The binder covers a patch of its target where helices meet beta strands and a short connecting loop, a surface that mixes small hydrophobic side chains, charged ones and exposed backbone. The target is an antibiotic biosynthesis monooxygenase from Bacteroidota, possibly one domain of it, and the binder is a 125-residue nanobody. Every structure and outcome here is a computed prediction, and none comes from an assay.

Target sequence: MEKEVIVKWTIKETETAEILKLLPALAEATKKEPGNVYYAIYQSETNPHELILHERYTDAQAQEDHKNSAHYQAIVAGKIIPHLEAREVYVVKQLF

Starting nanobody: QVQLVESGGGSVQAGGSLRLSCVASGDTSQIKIMGWFRQAPGKEREGVAALRVASGSTYYADSVKGRFTVSLDNAKNTVYLQMNSLKPEDTALYYCAAILFESEELLTPEVYAYWGQGTQVTVSA

Computed backbone of the complex, before any changes:
Amino acid sequence: MEKEVIVKWTIKETETAEILKLLPALAEATKKEPGNVYYAIYQSETNPHELILHERYTDAQAQEDHKNSAHYQAIVAGKIIPHLEAREVYVVKQLF
Amino acid sequence: QVQLVESGGGSVQAGGSLRLSCVASGDTSQIKIMGWFRQAPGKEREGVAALRVASGSTYYADSVKGRFTVSLDNAKNTVYLQMNSLKPEDTALYYCAAILFESEELLTPEVYAYWGQGTQVTVSA
């Protein structure tokens, strides 16, 4: 069963520019994962320090493979999450 | 960055007890929630127990309430899972996990960003 999440990152204001520089490599590597169905990162047009991630994986194992990947560990866990003001995760199912 | 290492797994007969340990290292001062999850063969990973670091509040899956206890030793950066009255159905790979932000979804694996490699618990009839 596919796994889908919407994630909101609120970045500490002084750190947004540096975090944005990491996103192209993260997105490129994630989209190459065999189990990644969809991966997009959006920036709020009203608050540049807020990002929305939309992620879909083929199954629970694929989502765990993403979290175990070198790019997730080095970029997301290592460089992004410690510099967020908030991180909200919504486990979702597409209805329409 | 946070690293988590579980230990204490093993084989035990039904009715027995085990205590799992999870040592956190790295930037541990940011951890808000510690959780225990398990994955049996052919099943998805499920939440077992969790603890809020600041308040000490604990949360348990219905299947383990009254048998399992999660606790924290701040001085050692270690969370424990005391498992009593073990059943064959508790056989699984047990994972420690952490979140750096408060959440109301403490037993939902998708909200946890940091994970250990797991320790095997096997309960024989």

Residues are numbered sequentially along each chain, not by an antibody scheme. In the starting model, the binder's CDR3 makes most of the contacts. Its framework adds salt bridges from E44 to the target's K3 and from R45 to the target's E64. Mutations are always in the binder, and each candidate is built on the best design so far and compared with it.

The first candidate combines F101E, T108D and E110M in CDR3. F101 lies against the target's L84, E85, A86 and R87, while T108 only grazes its V91. E110 forms a salt bridge with the target's K3, rests on V5 and V91, and makes a backbone hydrogen bond to K67. What these mutations produce is much weaker predicted binding. No reliable bound arrangement emerges, so there are no new contacts to read. Losing an aromatic ring and a salt bridge together could explain it.

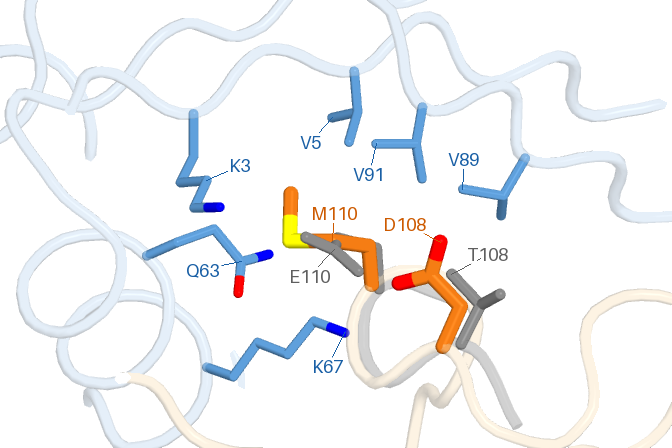
E110M and T108D near the target's K3, V5 and V91, with old side chains in gray, new ones in orange and target residues in blue. Only one of the repeated predictions is pictured each time, with dashes for its possible hydrogen bonds; only those that persist from model to model count as bonds in the text.

Next come T108D, E110R and Y112F. Besides the two positions just described, this alters Y112, which has a backbone hydrogen bond to the target's K67. The way I read the prediction, the set is a large loss for binding. The nanobody finds no dependable placement. Arginine at 110 would put a positive charge near the target's K3, though that is only one possible cause.

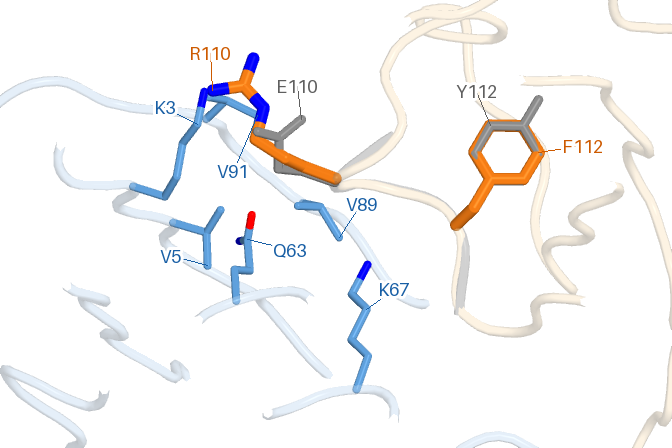
E110R and Y112F, laid onto the earlier pose, near the target's K3, K67 and V91.

Q30R changes a CDR1 glutamine that hydrogen-bonds to the backbone of the target's P82. For the modelled complex, this is a roughly affinity-neutral change, and it is not kept. The arginine preserves the hydrogen bond and leans on P82, but it also approaches the target's K12. Added contact and like-charge repulsion may cancel.

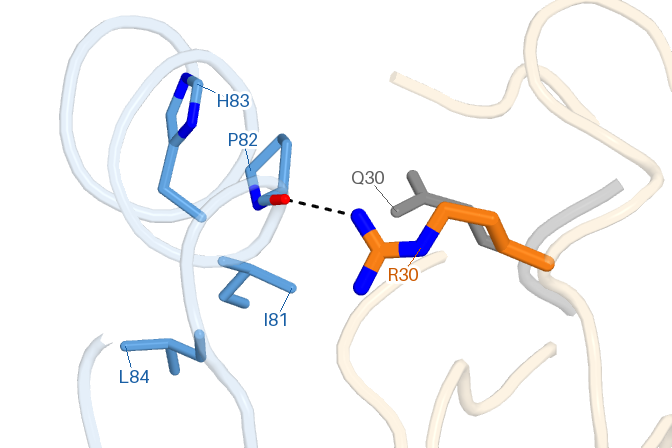
Q30R beside the target's I81, P82, H83 and L84.

E110R appears again with Y112I and A113Q. E110 and Y112 both bond to the target's K67, and the small A113 just brushes its Y72, I81 and R87. This variant is expected to lose much of its affinity. Its position on the target is uncertain. The charge reversal is again a suspect, as is a long polar glutamine in largely hydrophobic surroundings.

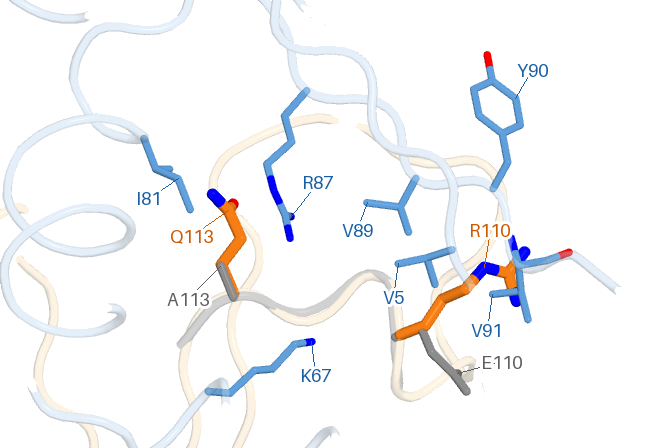
E110R and A113Q, laid onto the earlier pose, near the target's K67, I81, R87 and V91.

The following candidate carries L100H, T108Y and Y114R. L100 rests on the target's I81, and T108 skims V91. Y114 covers the target's A77 and I81 and hydrogen-bonds to the backbone of A77. When introduced into this binder, the mutations severely impair predicted binding. No clear complex forms in the model, perhaps because both residues covering I81 become more polar.

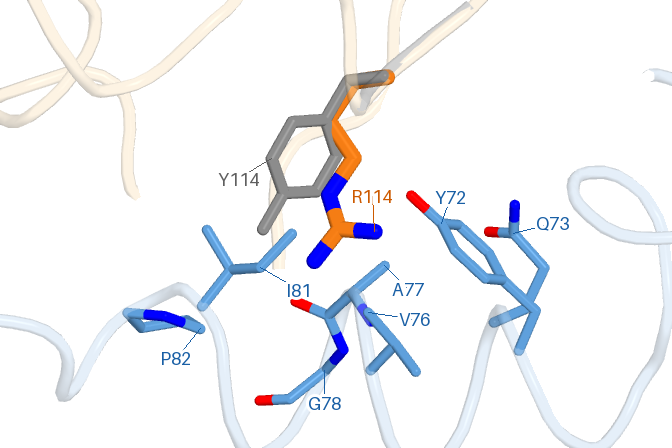
Y114R, laid onto the earlier pose, near the target's A77, G78 and I81.

L100V, F101W and Y114L alter the binder residues that meet the target's A77, I81 and the stretch from L84 to R87. In this variant, predicted recognition of the target is far poorer, and the model cannot settle on a binding mode. All the replacements are hydrophobic, which suggests that shape matters as well as greasiness. Leucine also lacks the hydroxyl of tyrosine.

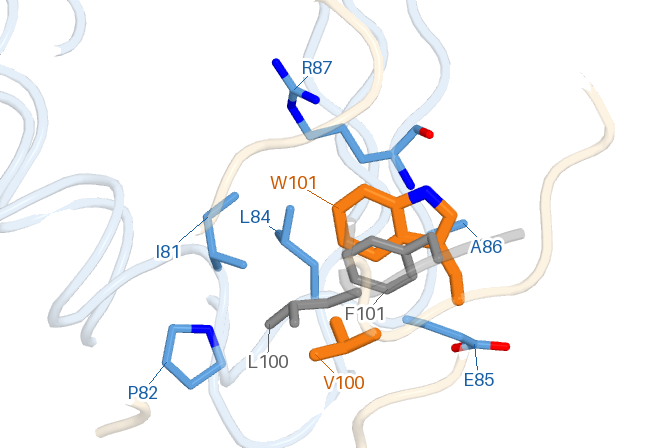
F101W and L100V near the target's I81, L84 and R87.

F101Y, on its own, adds a hydroxyl to the ring lying along the target's L84 to R87. What it produces is much weaker predicted binding. With no trustworthy complex to inspect, the reason is an inference: the site may have no room for the hydroxyl, or no partner to repay the cost of stripping away its water.

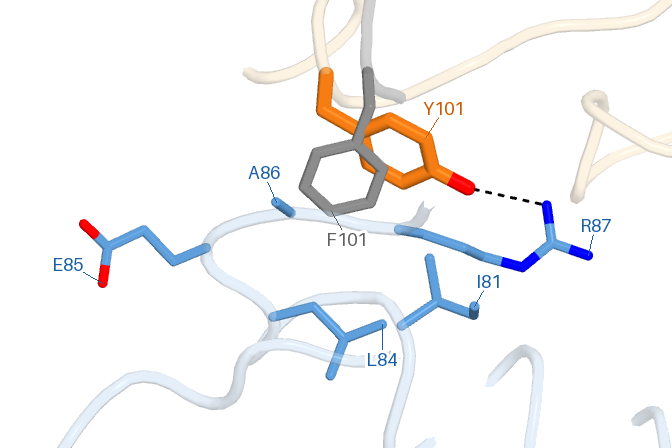
F101Y against the target's I81 and L84 to R87.

F101Y is then joined by T108L and E110L, at positions that contact the target's V91 and, for E110, also K3, V5 and K67. As I read the model, this is a heavy loss for binding, with no well-defined placement. F101Y is enough to do that alone, so little can be learned about the leucines.

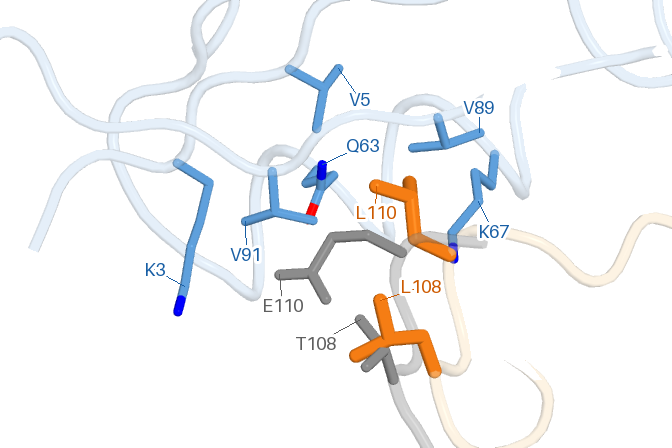
E110L and T108L near the target's K3, V5 and V91.

V111N, Y112K and Y114E fall near the end of CDR3. V111 touches the target's V89 and makes a backbone hydrogen bond to R87, Y112 bonds to K67, and Y114 covers A77 and I81. For the modelled complex, this is a strongly affinity-reducing change. The binding geometry is unresolved. Polar and charged groups probably suit these nonpolar contacts poorly, and the new lysine could repel the target's K67.

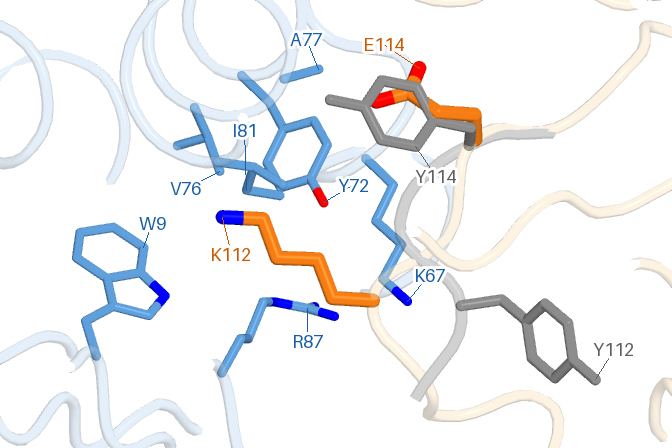
Y114E and Y112K, laid onto the earlier pose, near the target's K67, A77 and I81.

Another candidate combines F101Y, E110L and Y112S, changing the ring beside the target's L84, the partner of its K3 and a residue bonded to its K67. This variant is predicted to lose a great deal of affinity. No convincing complex appears, and the other two mutations evidently do not rescue F101Y.

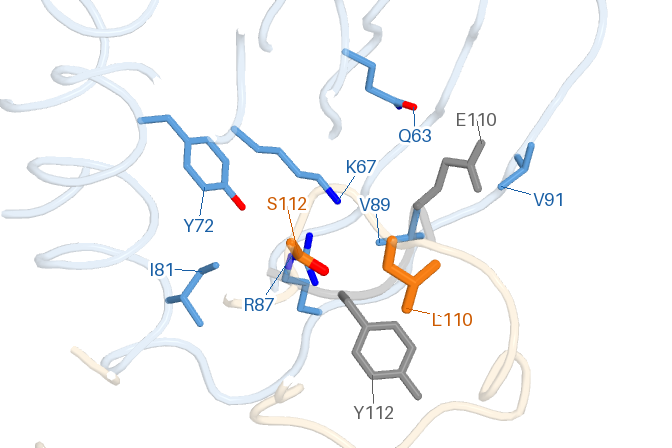
E110L and Y112S, laid onto the earlier pose, near the target's K67, R87 and V91.

Y114R now stands alone, replacing the tyrosine that covers the target's A77 and I81 and bonds to the A77 backbone. Introduced into this binder, it greatly impairs predicted binding, leaving no reliable placement. A flexible, charged side chain seems a poor substitute for a flat ring on this nonpolar patch. This mutation could by itself account for the earlier result with L100H and T108Y.

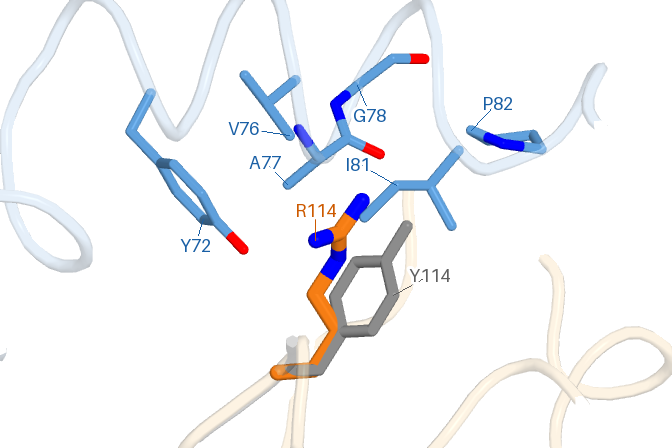
Y114R, laid onto the earlier pose, near the target's Y72, A77 and I81.

I99D changes a CDR3 residue that has no lasting contact with the target. In this variant, predicted recognition is about the same, and the starting design remains the best so far. The aspartate forms a salt bridge with the target's R87, while the binder's V111 loses contact with the target's V89. That loss, or the cost of desolvating the charges, may offset the new pair.

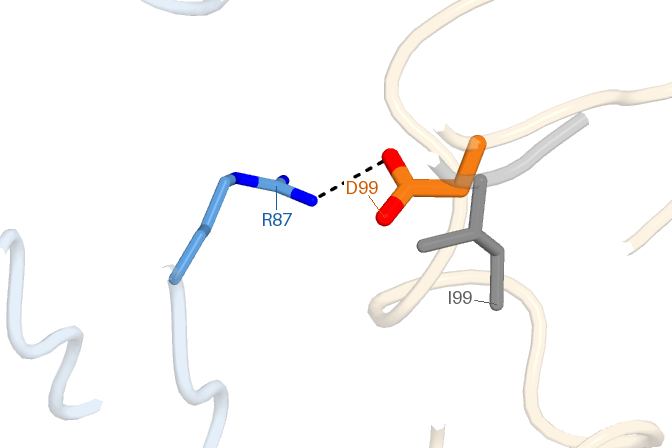
I99D with the target's R87.

F101L, Y112F and Y114H alter the aromatic residues that contact the target's L84 to R87, K67, and A77 and I81, respectively. What they produce is far weaker predicted binding, with no dependable model of the complex. The substitutions look mild, but smaller side chains at 101 and 114 may leave gaps. Their separate effects are unknown.

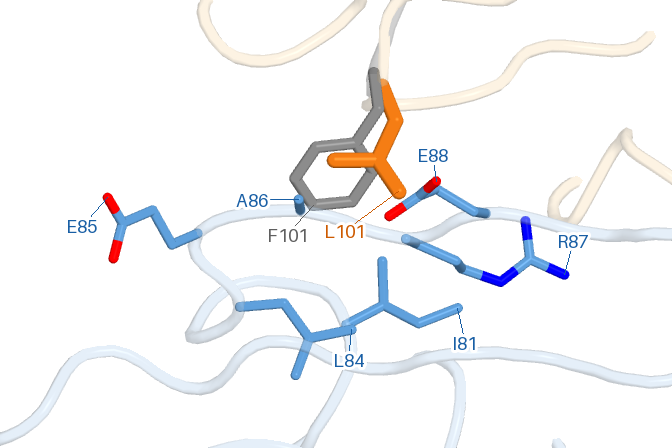
F101L, laid onto the earlier pose, near the target's I81 and L84 to R87.

A113V enlarges the alanine that just brushes the target's Y72, I81 and R87. The way I read the prediction, it is a gain for binding, and it becomes the best design so far. The valine sits against the target's A77 and I81, and the binder's F101 now reaches I81 too. The binder's Q1 trades contact with A77 for a hydrogen bond to the backbone of the target's Q73. E110 loses its salt bridge to the target's K3, and V111 its contact with V89. Filling a small hydrophobic gap appears to outweigh those losses.

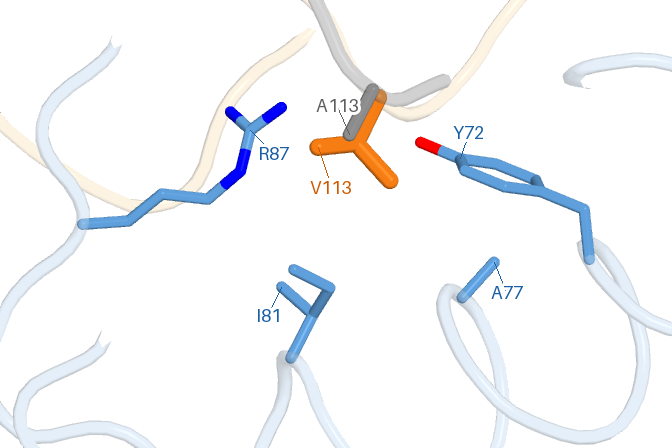
A113V among the target's Y72, A77, I81 and R87.

With V113 in place, the next mutations are F101E, Y112W and Y114L. F101 now spans the target's I81 and L84 to R87, Y112 bonds to K67, and Y114 covers A77 and I81. For the modelled complex, this is a sharply affinity-reducing change. No credible placement is found. Two rings around I81 are gone, and the glutamate could be repelled by the target's E85.

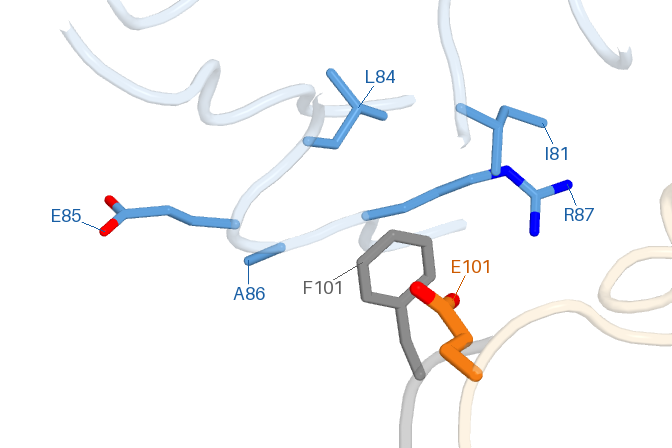
F101E near the target's I81, L84, E85 and R87.

Q30R returns with E102D and E104R. In this background Q30 only grazes the target's P82, and neither CDR3 glutamate holds a steady contact. The variant is expected to keep about the affinity of the best design so far, and it is set aside. R30 again bonds to and leans on P82, close to the target's K12. The other new side chains stay clear of the target, which may explain why little changes.

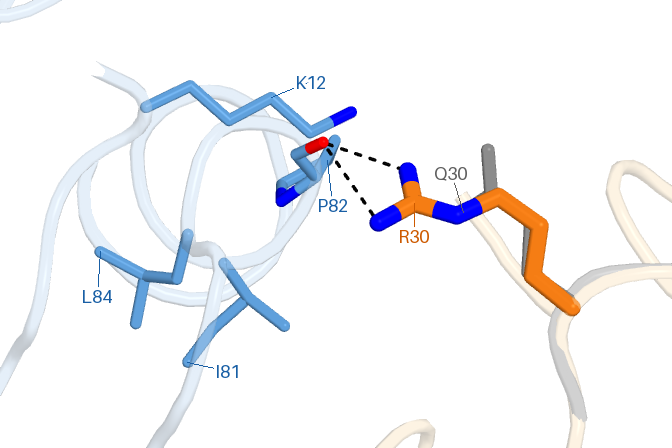
Q30R near the target's K12, I81 and P82.

T108L, alone, replaces the threonine that skims the target's V91. When introduced into this binder, it has no appreciable effect on predicted binding and is not kept. Leucine touches V91 just as lightly, so its extra hydrophobic surface probably goes unused.

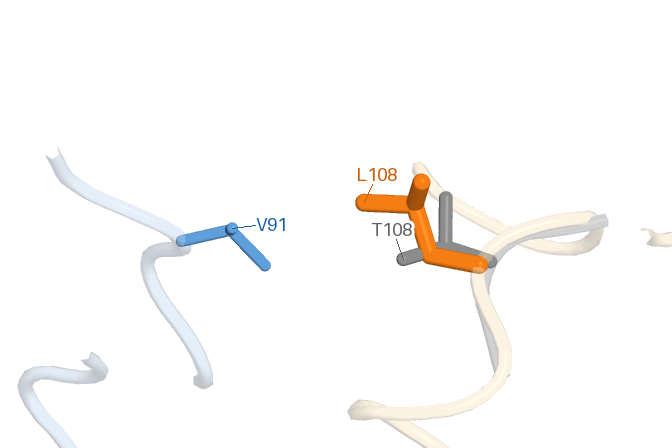
T108L beside the target's V91.

T28V and Q30R in CDR1 are combined with I99S in CDR3. Of the old residues, only Q30 reaches the target, lightly, at P82. In this variant, predicted recognition is better, and all three mutations are carried forward. R30 makes its usual contacts with P82 near the target's K12, while V28 and S99 make no steady ones. The binder's E110 gains contact with the target's Q63 and moves its backbone hydrogen bond from K67 to R87, which V113 now touches as well. The binder's Q1 loses its bond to Q73, and Y114 no longer lies on A77. Since Q30R was neutral earlier, a subtle reseating of the loops may be responsible, but no one mutation can be credited.

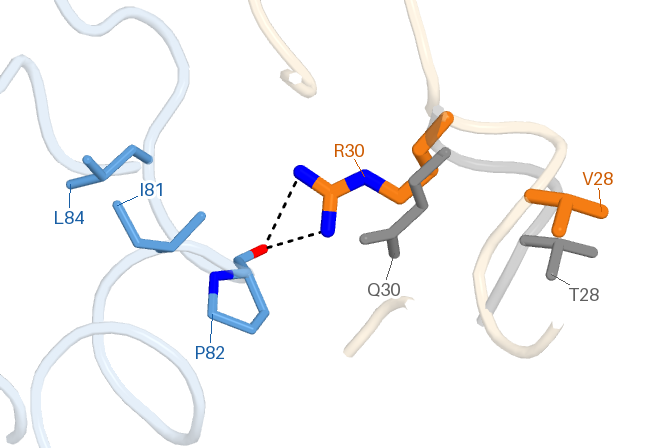
Q30R and T28V near the target's I81, P82 and L84.

M34L in CDR1 comes with L106P and T108L in CDR3. M34 and L106 have no persistent target contact, and T108 grazes the target's V91. What the set produces is tighter predicted binding, so it is kept. The new side chains add no direct contact. Elsewhere, V113 gains the target's Y72, Y114 settles back onto A77, and E110 leaves V5. Proline might stiffen CDR3 and L34 might adjust the packing beneath it, but the contacts do not establish a cause.

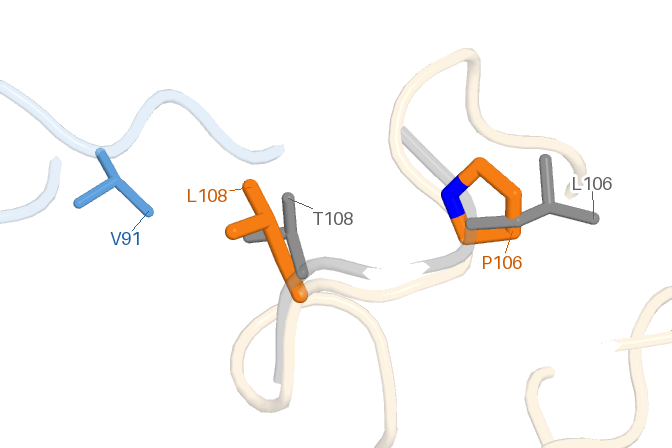
T108L and L106P with the target's V91.

This is the best design overall, carrying T28V, Q30R, M34L, I99S, L106P, T108L and A113V. Its modelled interface is well defined, and it is predicted to bind far better than the starting nanobody.

Final sequence: QVQLVESGGGSVQAGGSLRLSCVASGDVSRIKILGWFRQAPGKEREGVAALRVASGSTYYADSVKGRFTVSLDNAKNTVYLQMNSLKPEDTALYYCAASLFESEEPLLPEVYVYWGQGTQVTVSA

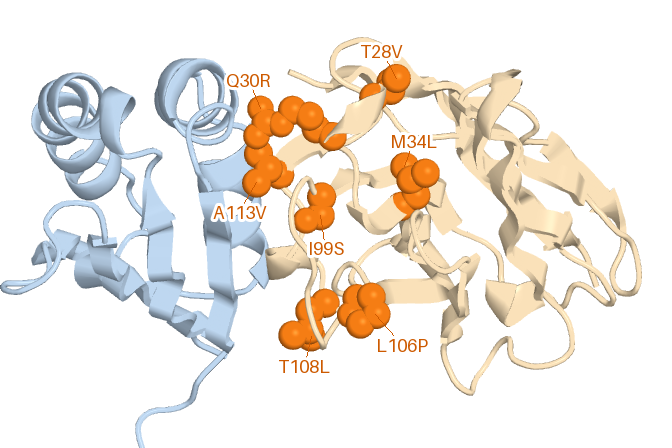
The final complex, with the target in pale blue, the binder in pale orange and side chains that differ from the start as orange spheres.

Against this target, the predictions favor a closely fitted hydrophobic cluster around its I81, built from the binder's L100, F101, V113 and Y114. They favor phenylalanine at 101, where even tyrosine is poorly tolerated, and tyrosine at 114, which combines a ring with a hydrogen bond to the target's A77 backbone. At 113 they favor valine over alanine, the only gain traced to a single mutation.

Around that cluster, the best model retains the framework salt bridges from E44 and R45 to the target's K3 and E64, backbone hydrogen bonds from P109 to the target's K67 and from E110 and V111 to its R87, and contact between R30 and the target's P82. Keeping L100 and E110 through Y112 is prudent, although they were only changed in combinations. Positions with little or no contact, such as 28, 34, 99, 106 and 108, offer more freedom and may help indirectly. The predictions argue against reshaping the aromatic side chains at 101 and 114, putting charge in their place, or counting on an added salt bridge alone to improve binding.